User: The target is a carrier domain-containing protein from Roseobacteraceae.

Target sequence: MNETQVYTKLYDVFDEFFGLEQSEVVPELTADQVDGWDSLNHIRLMLKIQSEFGVKFSSGQISSLQNVGELANILVAKT

Starting antibody Fv, numbered sequentially along each chain: VH: QVQLQESGAEVMKPGASVKISCKATGYSVSDRAMEWMKQRPGGGLEYIGEIRLRRGSIYYNEKFKGKATFTADTSSNTAYMQLSSLTSEDSAVYYCARWEKQEQYWGQGTTLTVSS VL: DIELTQSPATLSVTPGDSVSLSCRASQSVFIHFHWYQQKSHEPPRLLIKYADTRASGIPSRFSGSGSGTDFTLSINSVETEDFGMYFCGQNYGGSVTFGGGTKLEIK

Advisor: The structures and binding effects discussed here are predicted, not measured.

User: The first step is heavy-chain Arg32Trp/Arg54Leu. Both arginines form salt bridges with target Asp15. Is this a predicted improvement or a regression?

Advisor: A regression, so the start remains the parent sequence. Neither new residue keeps a steady contact, and heavy-chain Ala33 loses its backbone hydrogen bond to target Glu21. This acidic patch probably prefers positive partners to hydrophobic ones.

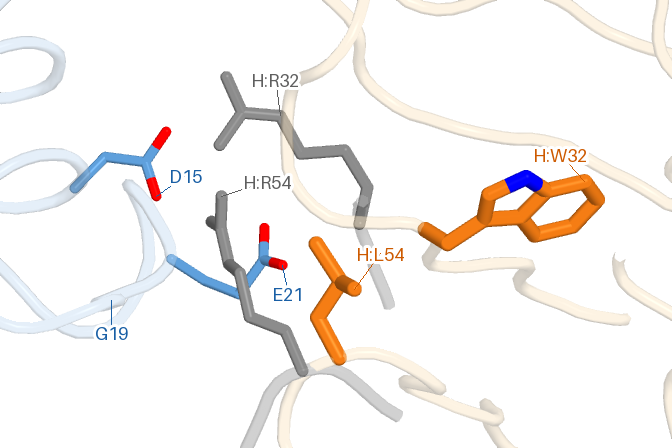
Heavy-chain Arg32Trp/Arg54Leu, with old side chains gray, new ones orange, and target Asp15, Gly19 and Glu21 blue. These views use one predicted model apiece and draw its polar contacts as dashes; the description keeps to bonds found in a majority of the models.

User: Heavy-chain Gln102 rests against target Tyr11. Is Gln102Ser a gain or a loss for predicted binding?

Advisor: Seemingly neither, and the parent sequence keeps glutamine. Serine only grazes target Thr8 and Gln22, which suggests that glutamine's packing adds little.

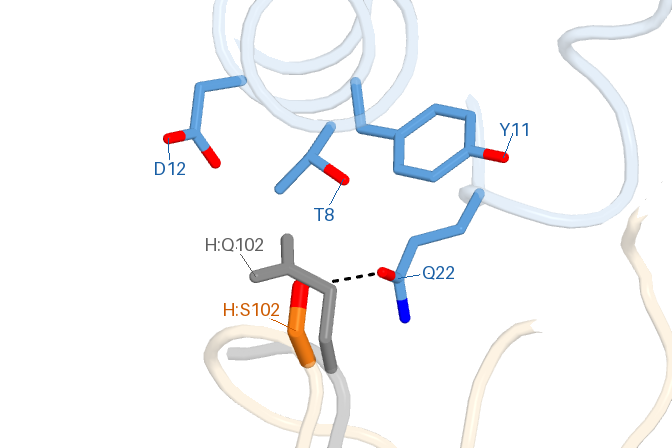
Heavy-chain Gln102Ser with target Thr8, Tyr11, Asp12 and Gln22.

User: Light-chain His32 hydrogen-bonds to target Tyr11 and the backbones of Gln22 and Val25, and touches Ser23 and Val26. Does His32Leu hurt binding?

Advisor: No, it is predicted to help, and it joins the parent sequence. Leucine keeps only the contact with target Ser23, while heavy-chain Arg54 gains a hydrogen bond to the target's Asp15 backbone. Histidine's hydrogen bonds may not repay the cost of shedding water.

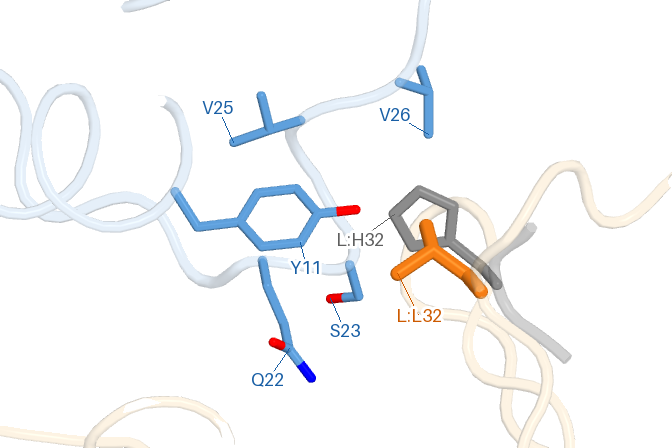
Light-chain His32Leu with target Tyr11, Gln22, Ser23, Val25 and Val26.

User: Light-chain Tyr92 lies against target Val26 and hydrogen-bonds to Glu28. Does Tyr92Trp reduce affinity?

Advisor: Yes, computed affinity falls, so tyrosine stays. Tryptophan covers target Val26 and Pro27 but loses the Glu28 bond, and several other contacts shift. Tyrosine's hydroxyl is probably worth more here than a larger ring.

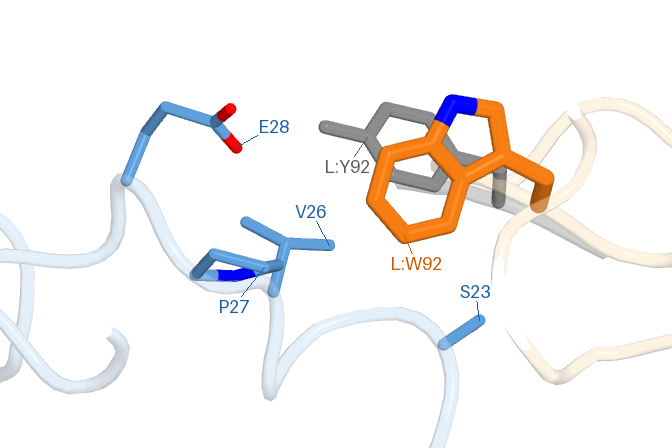
Light-chain Tyr92Trp with target Ser23, Val26, Pro27 and Glu28.

User: In the current parent sequence, heavy-chain Gln102 touches target Thr8 and hydrogen-bonds to Asp12. Is Gln102His an improvement or a regression?

Advisor: A predicted improvement, and it is carried forward. Histidine keeps the bond to target Asp12, adds one to the Thr8 backbone, and sits against Thr8, Tyr11 and Asp12. A polar ring that both packs and bonds along this helix seems to outweigh hydrogen bonds lost elsewhere.

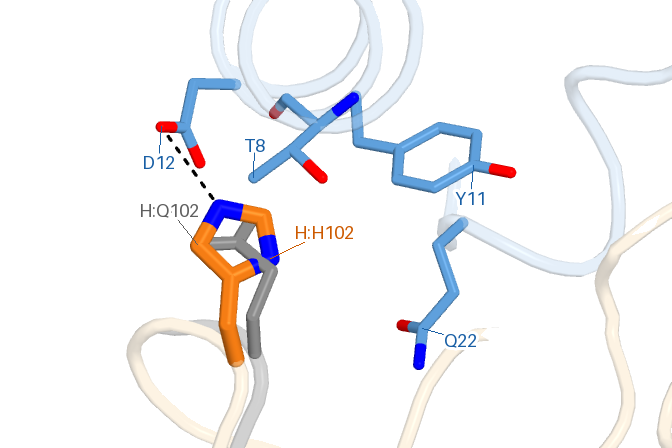
Heavy-chain Gln102His with target Thr8, Tyr11, Asp12 and Gln22.

User: Light-chain Leu32 contacts target Gln22 and Ser23, and light-chain Asn91 also meets that serine. Is Leu32Phe/Asn91Ile a gain or a loss?

Advisor: A large predicted loss, so both swaps are dropped. Phenylalanine touches target Ser23 and Val26, isoleucine touches Gln22 and Ser23, and light-chain Tyr50 loses contact with target Tyr11. Added hydrophobic bulk may crowd this polar loop, though neither swap can be blamed alone.

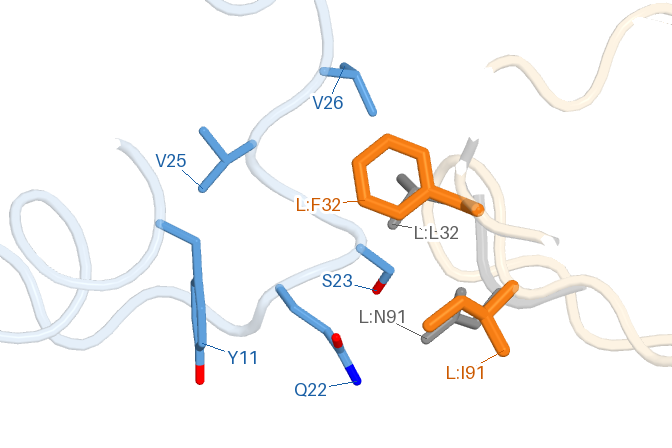
Light-chain Leu32Phe/Asn91Ile with target Tyr11, Gln22, Ser23, Val25 and Val26.

User: Light-chain Tyr92 engages target Val26 and Glu28, while light-chain Gly94 just brushes target Ser23. Does Tyr92Ser/Gly94Thr hurt binding?

Advisor: Yes, modelled binding suffers badly, and the parent sequence stands. The new serine only skims target Ser23, threonine finds no steady partner, and light-chain Gly93 loses its backbone hydrogen bond with target Ser23. Removing the ring and stiffening the loop could both contribute.

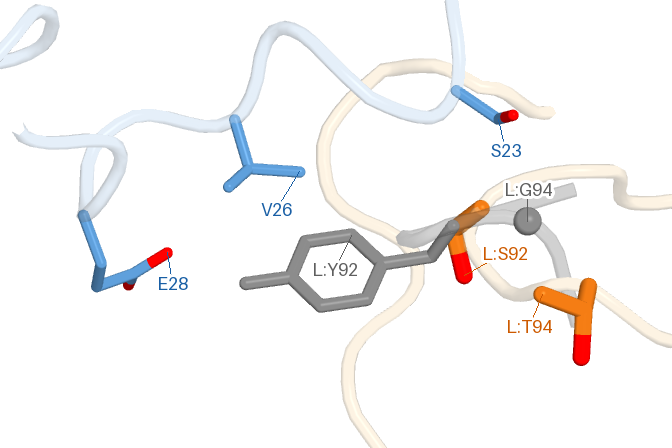
Light-chain Tyr92Ser/Gly94Thr with target Ser23, Val26 and Glu28.

User: Heavy-chain Gly56 has no lasting contact with the target. Does Gly56Asn reduce affinity?

Advisor: No, predicted affinity stays about the same, and glycine is retained. Asparagine makes no steady contact either, probably because the position lies outside the interface.

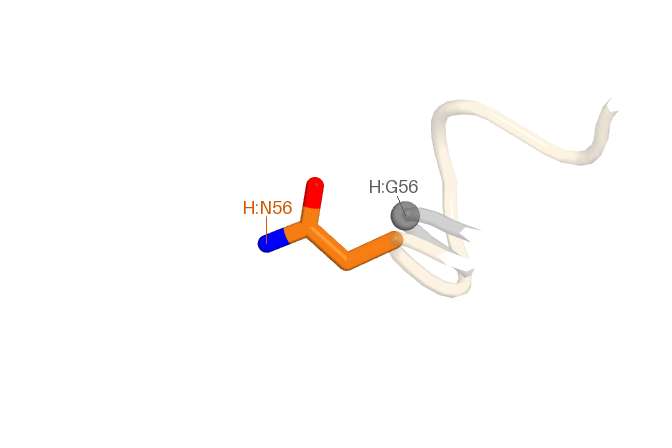
Heavy-chain Gly56Asn, with no target residue near enough to draw.

User: Light-chain Leu32 sits against target Gln22 and Ser23. Is restoring the original residue with Leu32His an improvement or a regression?

Advisor: A predicted regression, so leucine stays. Histidine recovers its hydrogen bonds to target Tyr11 and the Gln22 and Val25 backbones. Leucine is thus favored with either glutamine or histidine at heavy-chain 102, which again suggests that burying this polar ring costs more than its bonds return.

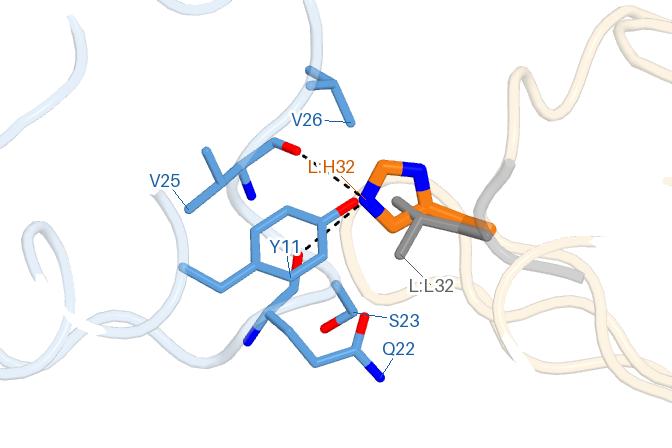
Light-chain Leu32His with target Tyr11, Gln22, Ser23, Val25 and Val26.

User: Light-chain Ile31 leans on target Thr4. Is Ile31Leu a gain or a loss for computed binding?

Advisor: Seemingly a loss, and it is not kept. Leucine reaches target Glu3 as well as Thr4, and light-chain Tyr50 gains a hydrogen bond to target Gln22. The contacts do not explain this result.

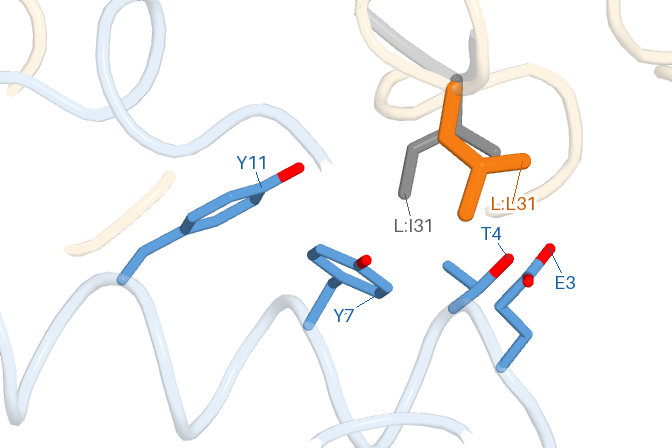
Light-chain Ile31Leu with target Glu3, Thr4, Tyr7 and Tyr11.

User: Light-chain Tyr50 lies against target Tyr11. Does Tyr50Trp hurt binding?

Advisor: Yes, it is predicted to hurt, so tyrosine remains. Tryptophan spans target Thr4, Thr8 and Tyr11 and hydrogen-bonds to Gln22, but heavy-chain His102 loses its packing and hydrogen bond with target Thr8. The larger ring may compete with that histidine for the same helix surface.

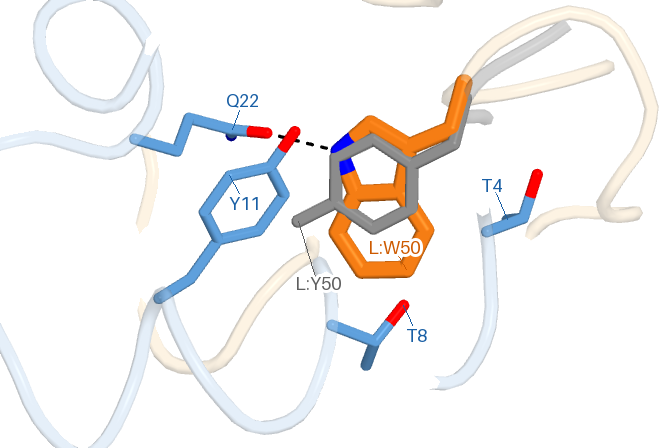
Light-chain Tyr50Trp with target Thr4, Thr8, Tyr11 and Gln22.

User: This step returns to light-chain Leu32, packed against target Gln22 and Ser23. Does Leu32Asn reduce affinity?

Advisor: Yes, expected affinity drops, and the swap is discarded. Asparagine makes only glancing contact with target Tyr11, Gln22, Ser23 and Val26. It resembles leucine in shape, so nonpolar character probably matters here.

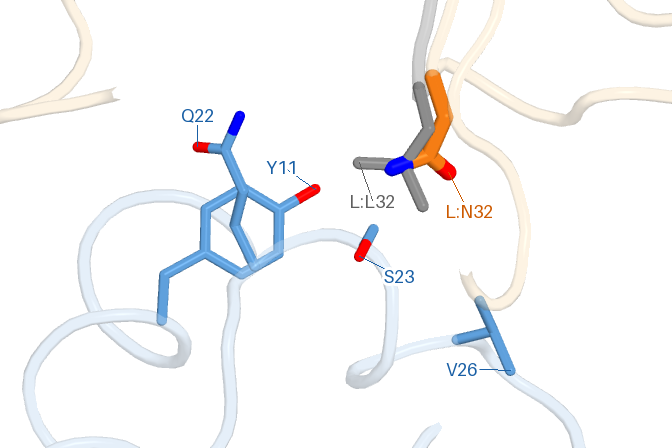
Light-chain Leu32Asn with target Tyr11, Gln22, Ser23 and Val26.

User: Light-chain Asn91 touches target Ser23. Is Asn91Arg an improvement or a regression?

Advisor: A predicted regression, leaving the parent sequence unchanged. Arginine merely grazes target Glu21, Gln22 and Ser23. Target Glu21 gains a salt bridge with heavy-chain Arg52, but loses its packing with heavy-chain Ala33 and lies near the like-charged heavy-chain Glu50. The long side chain may disturb how this target loop seats.

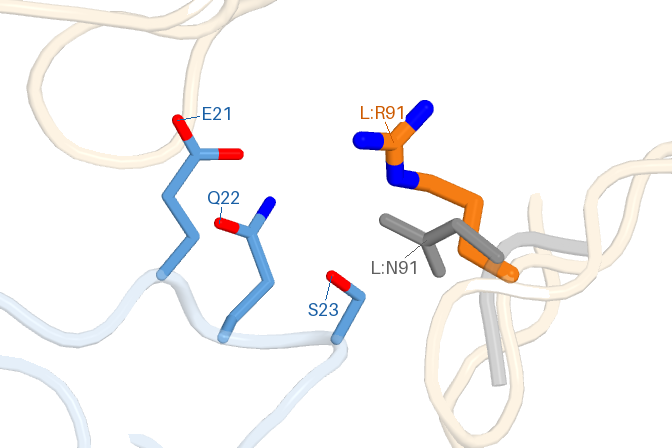
Light-chain Asn91Arg with target Glu21, Gln22 and Ser23.

User: Heavy-chain Arg52 forms a salt bridge with target Glu24, and light-chain Phe30 covers target Glu3, Tyr7 and Pro27. Is heavy-chain Arg52Asn/light-chain Phe30Ser a gain or a loss?

Advisor: A predicted gain, and both swaps enter the parent sequence. Asparagine hydrogen-bonds to target Glu21, and serine still touches target Pro27. Light-chain Ile31 spreads onto target Glu3, Tyr7 and Tyr11, although heavy-chain His102 loses its bond to the target's Thr8 backbone. Removing the phenyl ring may let the isoleucine settle against the helix, but neither swap is tested alone.

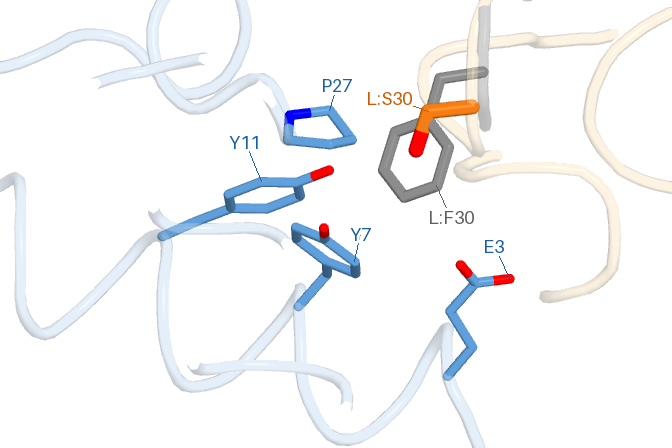
Light-chain Phe30Ser with target Glu3, Tyr7, Tyr11 and Pro27.

User: Heavy-chain Arg32 now forms salt bridges with target Asp15 and Glu21, while light-chain Asp52 touches and hydrogen-bonds to target Thr4. Does heavy-chain Arg32Tyr/light-chain Asp52His hurt binding?

Advisor: Yes, predicted binding weakens, and neither swap is kept. Tyrosine scarcely reaches the two acidic residues, and histidine keeps the bond to target Thr4 without the packing. The lost salt bridges are a plausible cause, though the two effects cannot be separated.

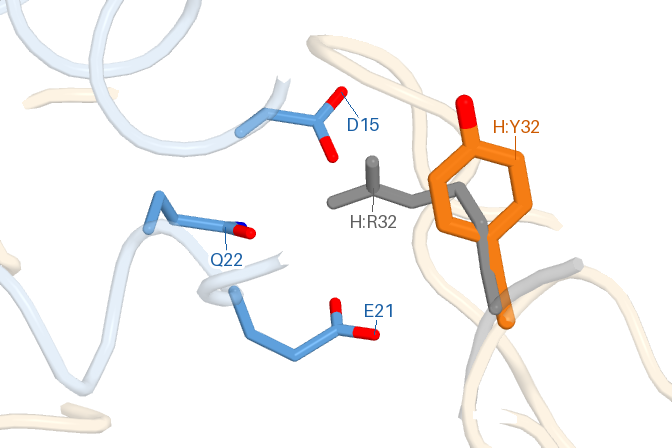
Heavy-chain Arg32Tyr with target Asp15, Glu21 and Gln22.

User: Which design comes out best overall?

Advisor: The one carrying heavy-chain Arg52Asn/Gln102His and light-chain Phe30Ser/His32Leu. It is predicted to bind far better than the start, with a confidently modelled interface.

Final sequence: VH: QVQLQESGAEVMKPGASVKISCKATGYSVSDRAMEWMKQRPGGGLEYIGEINLRRGSIYYNEKFKGKATFTADTSSNTAYMQLSSLTSEDSAVYYCARWEKHEQYWGQGTTLTVSS VL: DIELTQSPATLSVTPGDSVSLSCRASQSVSILFHWYQQKSHEPPRLLIKYADTRASGIPSRFSGSGSGTDFTLSINSVETEDFGMYFCGQNYGGSVTFGGGTKLEIK

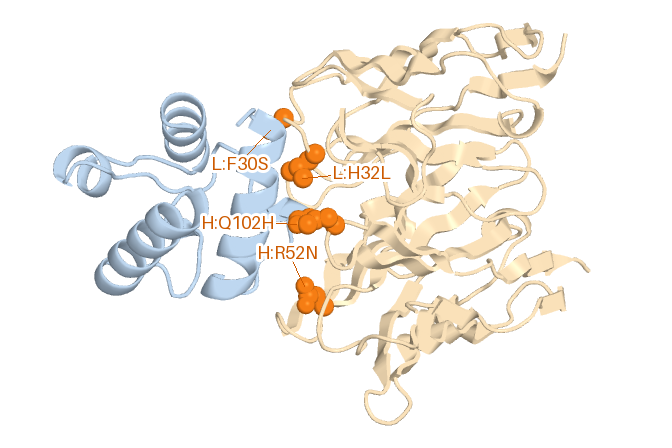
The final complex, with the target pale blue, the binder pale orange and the changed side chains as orange spheres.

User: What does this target want from a binder?

Advisor: The predictions favor positive charge facing its acidic patch: heavy-chain Arg32 and Arg54 pair with target Asp15 and Glu21, and heavy-chain Arg55 with target Glu24. Heavy-chain 52 can be neutral, with asparagine joining the Ala33 backbone in bonding to target Glu21.

Along the target helix from Glu3 to Asp12, they favor a polar ring, histidine, at heavy-chain 102, with light-chain Ile31 and Tyr50 supplying packing. A small serine at light-chain 30 suits it too, at least alongside heavy-chain Asn52.

Against the target stretch from Gln22 to Glu28, they favor nonpolar leucine at light-chain 32, compact asparagine at 91, and tyrosine at 92 for both ring and hydroxyl, with the light-chain Gly93 backbone bonded to target Ser23.

They argue against replacing heavy-chain Arg32 and Arg54 together with hydrophobic residues and, in the light chain, against tryptophan at 50 or 92, leucine at 31, polar residues at 32, added bulk around 91, and Tyr92Ser/Gly94Thr. Extra contacts alone do not ensure better predicted binding.